# Shaping a nanobody against a PTS system IIA component

A loop glutamine on the target, a PTS system IIA component from Lachnospiraceae, meets the starting nanobody through hydrogen bonds to both backbone and side chain. Around it lie nonpolar helix surfaces and acidic residues.

Target sequence: MVGVLIISHGTLCKGLVDSVSMVAGDIEQSKCISLLPGQEPGEFRETVTKALEALDTGMGVLVLTDLLGGTPFNTIAMLSQEYTVSVITGMNMAMGICTALQREADMSLEELSNLAEAAGHDGIKRLGIQKRGAAE

Starting nanobody: DVQLVESGGGVVQPGGSLRLSCVASGYTSGIFMRGWYRQAPGKEREKVAHIYPRDIIAYADSAKGRFTISRDESKNTVYLQMNSLRPEDTAAYYCRAKLPWSRASYWGQGTLVTVSS

Backbone model:
């Protein structure tokens, strides 16, 4: 099964996992890793590397992360030269729920990545603001 | 409860075509995945094709180039167009659905496809 790694500045990844667990339960074969204030980049990279090795069963790892171009993203981008990964930035709860509920043992990294990305987009809706007291 | 009803199976000669239909009902939040599976006698059930939101489609290798999955959302129907049928395509064909907020799969009762000369 494709592994799932959730990484962020600070505790955002932990909050996402906590919220997903309320709706969908645990995300099997997953880890979340926070970049801590003042943490050395090499220490963070080592932690992420160990997680990738633990999560990759031969089918690669889908990585959900917060900010395009941030340290978590840049760390994964560098590691992608050595590890089979797919990265989605701007992570949201809908992406997490998709990985918890819809991931199957024979689903490829590309297939899971497409589904999680689509779920993330479909989970973002801008609803109209109803006008109250508007003059004609 | 999601309910799935397949139709369109039958007997056809090698090289022929069939279109299977699967109508879904009994859901309130949309469908995350609909797909076709098949099971020949004495074999395990196998994936044929999946269709997801945003027209994301996955085919089994055995189906690529010969089968096309599609949908009509106005009728809550998914189709499998099967062309260039071969005797090894003989199987019971099952519709599968998954909802966005559940791990559960829903299955139809199946429709039989027989390809014989």

All structures and outcomes here are computed predictions, untested by experiment. Mutations are always in the nanobody, and each mutant is compared with its parent, the best design so far.

## R54Y + S102T

Problem: In CDR2, R54 lies against target A118 and H121 and forms a salt bridge with D122. In CDR3, S102 grazes target L101 and Q102. Is this mutant worse than the parent?

Solution: No, predicted binding is comparable, and the parent stays. Y54 rests on target A118, A119 and D122, while binder F32 leaves target L115. The salt bridge seems replaceable.

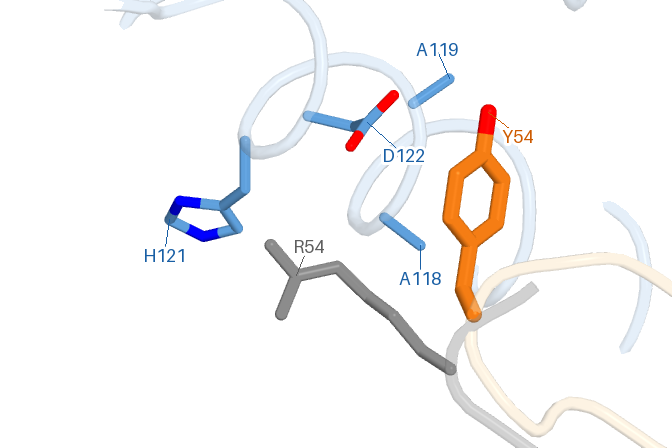
R54Y, with the old side chain gray, the new orange, and target A118, A119, H121 and D122 blue. Each close-up shows one of several predicted models, with close polar atoms joined by dashes; the text counts only contacts that most of the models share.

## R54T + I56P + L99R

Problem: R54 pairs with target D122, CDR2's I56 covers target N114 and L115, and the backbone of CDR3's L99 hydrogen-bonds to target Q102. Can you order this mutant without risking binding?

Solution: No, predicted binding drops sharply. No reliable pose emerges. Proline may distort CDR2, but no mutation is tested alone.

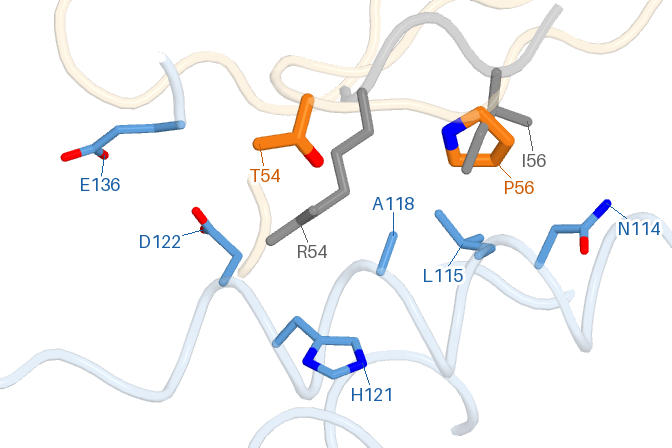
R54T + I56P near target N114, L115 and D122.

## K98L + L99F

Problem: Next to L99, K98 hydrogen-bonds to target Q102 and the L101 backbone, and pairs with E104. Is this mutant stronger or weaker than the parent?

Solution: Weaker, by prediction, and its placement is uncertain. Leucine cannot supply lysine's polar bonds, a plausible cause, though L99F may contribute.

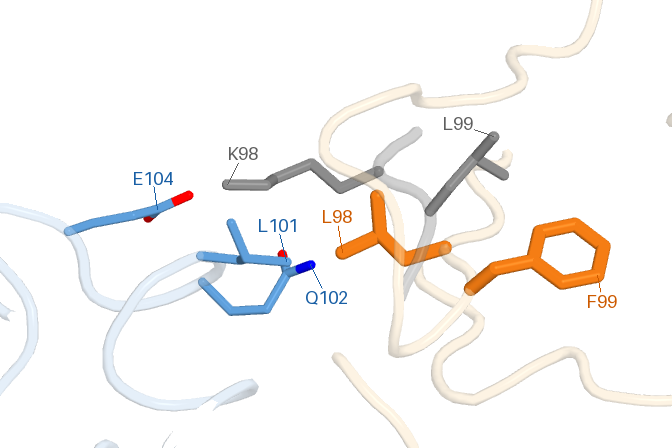
K98L + L99F near target L101, Q102 and E104.

## Y52D + W101H

Problem: CDR2's Y52 hydrogen-bonds to target E111 and leans on L115, while CDR3's W101 covers target I97. Does this mutant bind worse?

Solution: Yes, it is predicted to bind far worse, with no dependable pose. Aspartate may be repelled by target E111, and histidine offers less nonpolar surface.

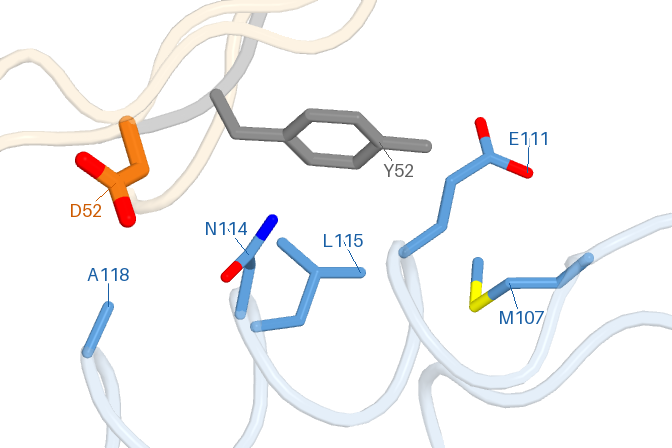
Y52D near target E111 and L115.

## Y52I + I56G

Problem: Y52 and I56 share target L115, also reaching E111 and N114 respectively. Is this mutant safe to order?

Solution: No, binding is expected to drop. I52 meets target L115 and A118, and binder F32 gains target A119, but G56 makes no lasting contact. Links to target D122, I97 and the L101 backbone disappear. Glycine may loosen CDR2 and shift the interface.

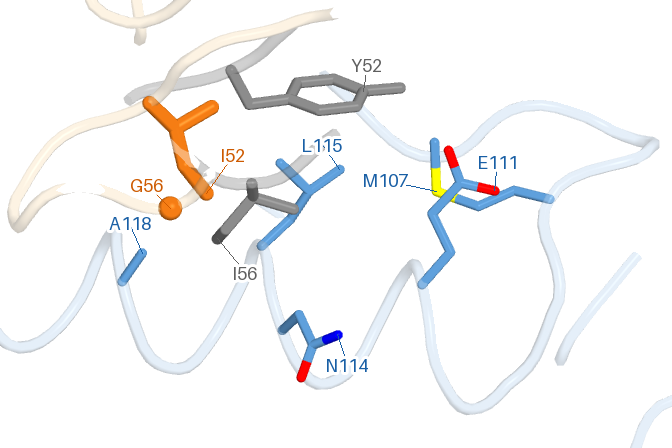
Y52I + I56G near target E111, N114, L115 and A118.

## R54H + S102H

Problem: R54 reaches target A118, H121 and D122, while S102 skims target L101 and Q102. Which describes this mutant, stronger or weaker?

Solution: Neither; predicted binding is about equal, so the parent stays. H54 hydrogen-bonds to target D122, perhaps standing in for the salt bridge. H102 remains peripheral, and K98 loses its bond to target Q102.

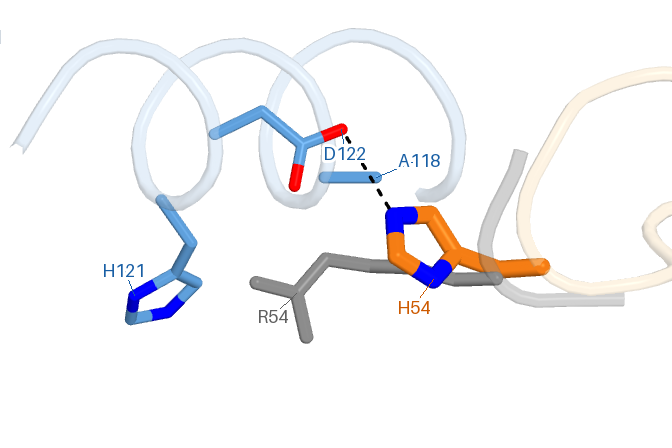
R54H near target A118, H121 and D122.

## P100Q + S102M

Problem: In CDR3, the P100 backbone hydrogen-bonds to target Q102, which S102 only brushes. Is this mutant a worse binder?

Solution: No, the predictions are comparable, and the parent is retained. Both new residues merely graze the target, suggesting that this particular backbone bond is dispensable.

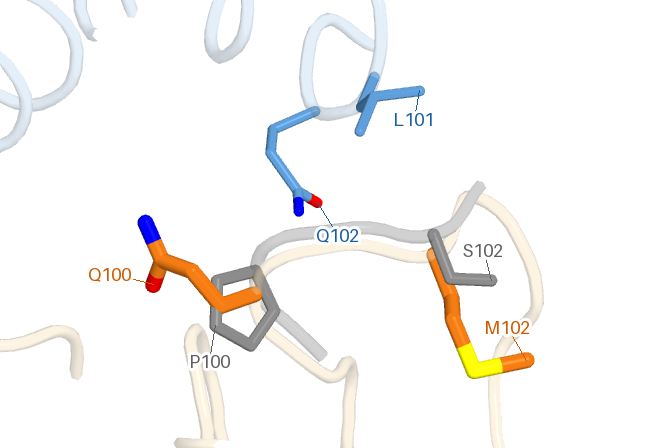
P100Q + S102M near target L101 and Q102.

## A58T + W101F

Problem: CDR2's A58 sits against target E111, and W101 against target I97. Can you order this mutant without fear of losing binding?

Solution: Yes, predicted binding improves, and it becomes the parent. T58 and F101 keep the same partners. Threonine may suit the acidic neighbor, or the smaller ring may fit better, but the contacts do not settle which.

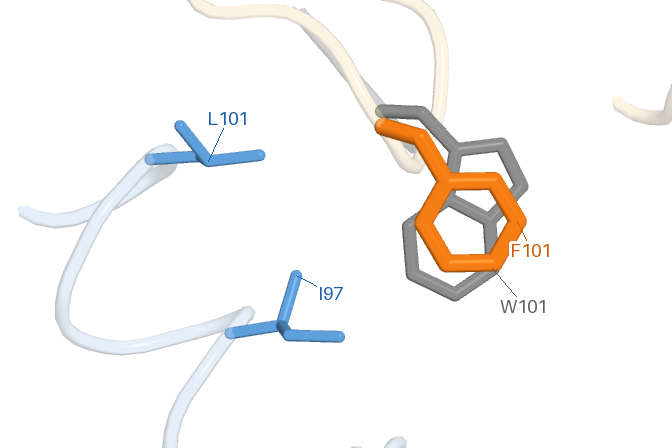
W101F near target I97 and L101.

## R34M + A104D

Problem: Neither CDR1's R34 nor CDR3's A104 touches the target consistently. Does this mutant bind more strongly or more weakly?

Solution: Neither, as modelled, and the parent stays. M34 and D104 also lack lasting contacts, which may explain why the charge shift is tolerated.

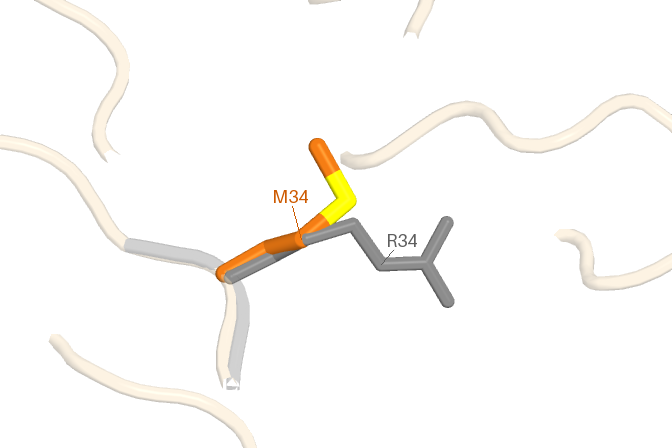
R34M, with no target residue near enough to draw.

## F32Y + R34M + A104D

Problem: CDR1's F32 nestles against target C98, Q102 and L115, while R34 and A104 have no regular partners. Is this mutant worse than the parent?

Solution: No, it is predicted to bind better, and all three mutations carry forward. Y32 retains only target Q102. Since R34M + A104D alone is neutral, F32Y appears responsible in this background, though its contacts do not explain why.

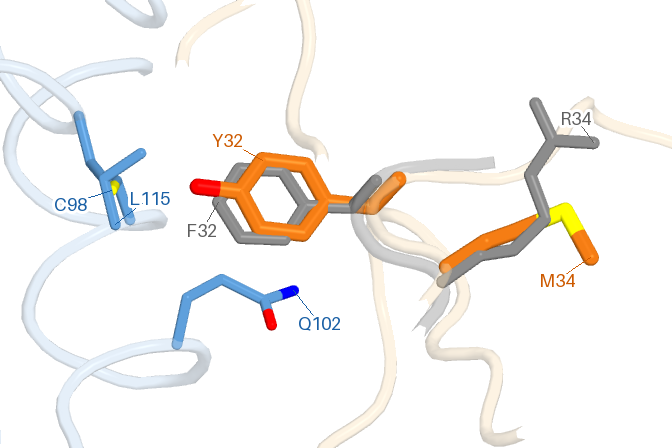
F32Y + R34M with target C98, Q102 and L115.

## R54Q + I56V + S102R

Problem: R54 meets target A118 and D122, I56 spans target N114 and L115, and S102 skims target L101 and Q102. Is this mutant a safe order?

Solution: No, predicted binding falls steeply. Q54 hydrogen-bonds to target D122, V56 keeps only target L115, and R102 stays peripheral. F101 gains target V23, while P100 loses its backbone bond. Reduced packing by valine may matter, but the cause is not isolated.

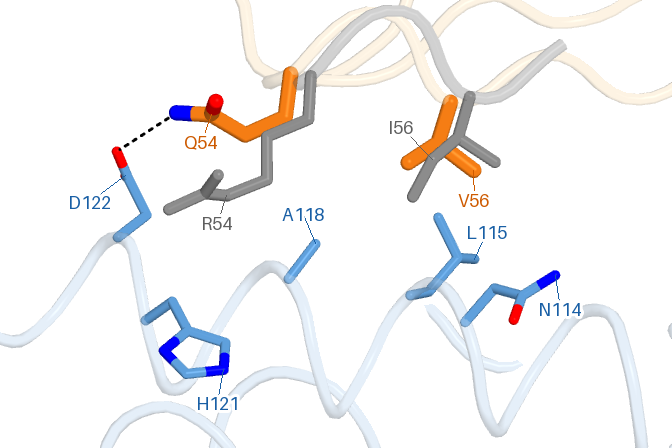
R54Q + I56V near target N114, L115, A118 and D122.

## I56Y + T58H

Problem: I56 covers target N114 and L115, and in this parent T58 both touches and hydrogen-bonds to target E111. Is the mutant stronger or weaker?

Solution: Far weaker, by prediction. Y56 keeps its partners and adds a hydrogen bond to target N114. H58 touches target E111 without the bond, and R54 leaves target A118. Histidine may fit poorly where threonine's small hydroxyl serves well.

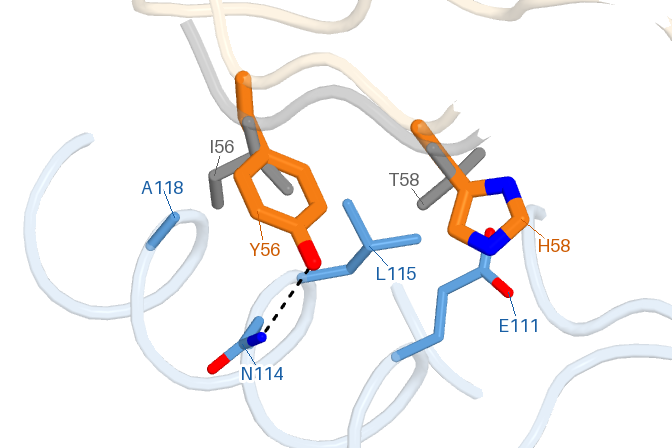
I56Y + T58H near target E111, N114 and L115.

## Y52V + L99F

Problem: Y52 rests on target L115, and the L99 backbone bonds to target Q102. Does this mutant bind worse than the parent?

Solution: Yes, computed binding is much worse. F99 preserves the backbone bond and V52 meets target L115 and A118. Y32 gains target L115 and A119, but R54 loses its partners and I56 leaves target L115. Removing the ring at 52 may rearrange CDR2, though L99F could share the blame.

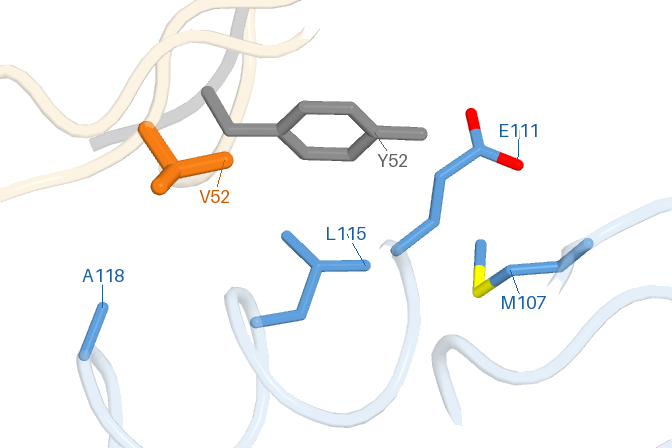
Y52V near target E111, L115 and A118.

## P53V + R54S

Problem: CDR2's P53 grazes target D122, while R54 pairs with that aspartate and touches target A118. Can you order this mutant without sacrificing binding?

Solution: Yes, binding is expected to improve, making this the parent. V53 has no lasting contact, and S54 only brushes target A118. The contacts do not explain the gain; replacing proline might let the loop settle better.

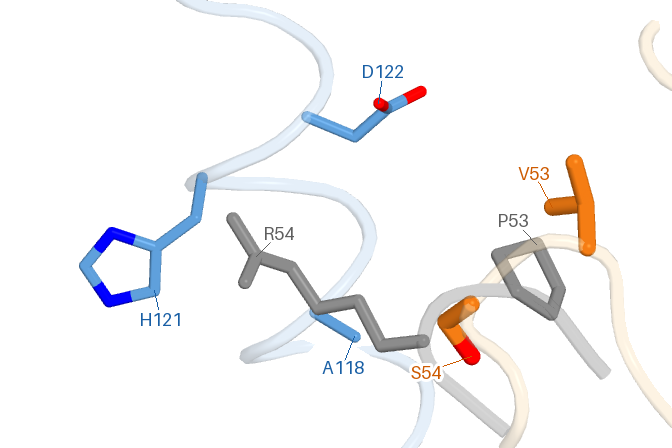
P53V + R54S near target A118, H121 and D122.

## T58A + F101W

Problem: T58 hydrogen-bonds to target E111, and F101 lies on target I97. Does restoring the starting residues give a stronger or weaker binder?

Solution: A far weaker one, as predicted. A58 and W101 touch the same partners, but alanine cannot make the hydrogen bond, a possible cause. K98 also trades packing against target Q102 for a salt bridge with E104. Again, the two mutations' effects cannot be separated.

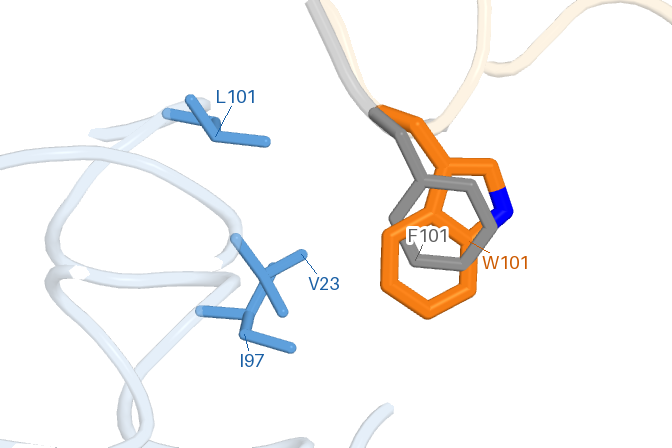
F101W near target V23, I97 and L101.

## I56Y + F101M

Problem: I56 contacts target N114 and L115, and F101 contacts target I97. Is this mutant worse at binding?

Solution: No, predicted binding is comparable, and the parent stays. Both positions keep their partners, with Y56 adding target E111 and M101 adding target L101. Tolerance of tyrosine here points toward T58H in the earlier loss, although the backgrounds differ.

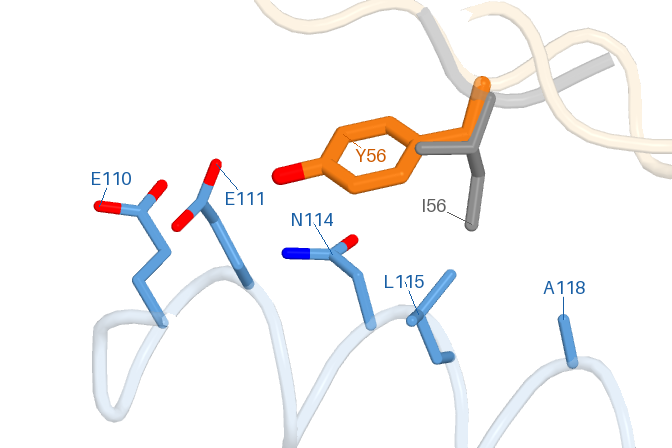
I56Y near target E111, N114 and L115.

## The resulting design

The best design carries F32Y + R34M + P53V + R54S + A58T + W101F + A104D. It is predicted to bind far better than the start, with a confidently modelled interface.

Final nanobody: DVQLVESGGGVVQPGGSLRLSCVASGYTSGIYMMGWYRQAPGKEREKVAHIYVSDIITYADSAKGRFTISRDESKNTVYLQMNSLRPEDTAAYYCRAKLPFSRDSYWGQGTLVTVSS

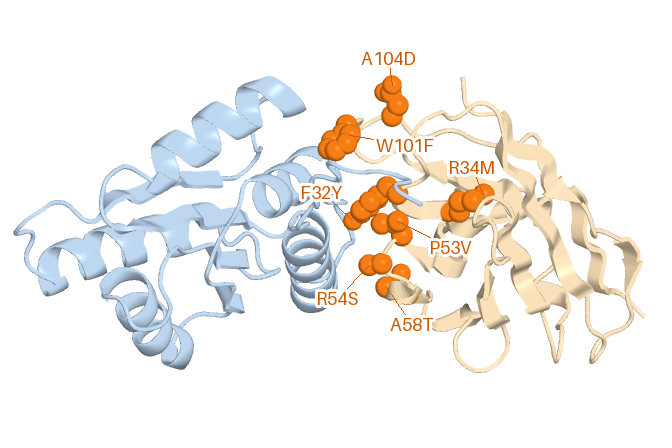
The final complex, with the target pale blue, the binder pale orange, and side chains that differ from the start as orange spheres.

## What this target wants

The predictions favor surrounding target Q102 with binder Y32, K98 and the backbone at 99 and 100. Binder R96 and framework K47 supply positive charges for target E104 and E111, while R103 bonds to the target backbone at A24, D26 and A100.

Along the helices, they favor tyrosine at 52 and a substantial side chain at 56 over target L115. They also favor a small hydroxyl-bearing residue at 58 beside target E111, together with a nonpolar side chain such as phenylalanine at 101 against target I97. A salt bridge to target D122 appears optional.

Judging from combined mutations, the predictions argue against removing the ring at 52, shrinking 56 or placing proline there, replacing K98 with a nonpolar residue, and putting alanine or histidine at 58.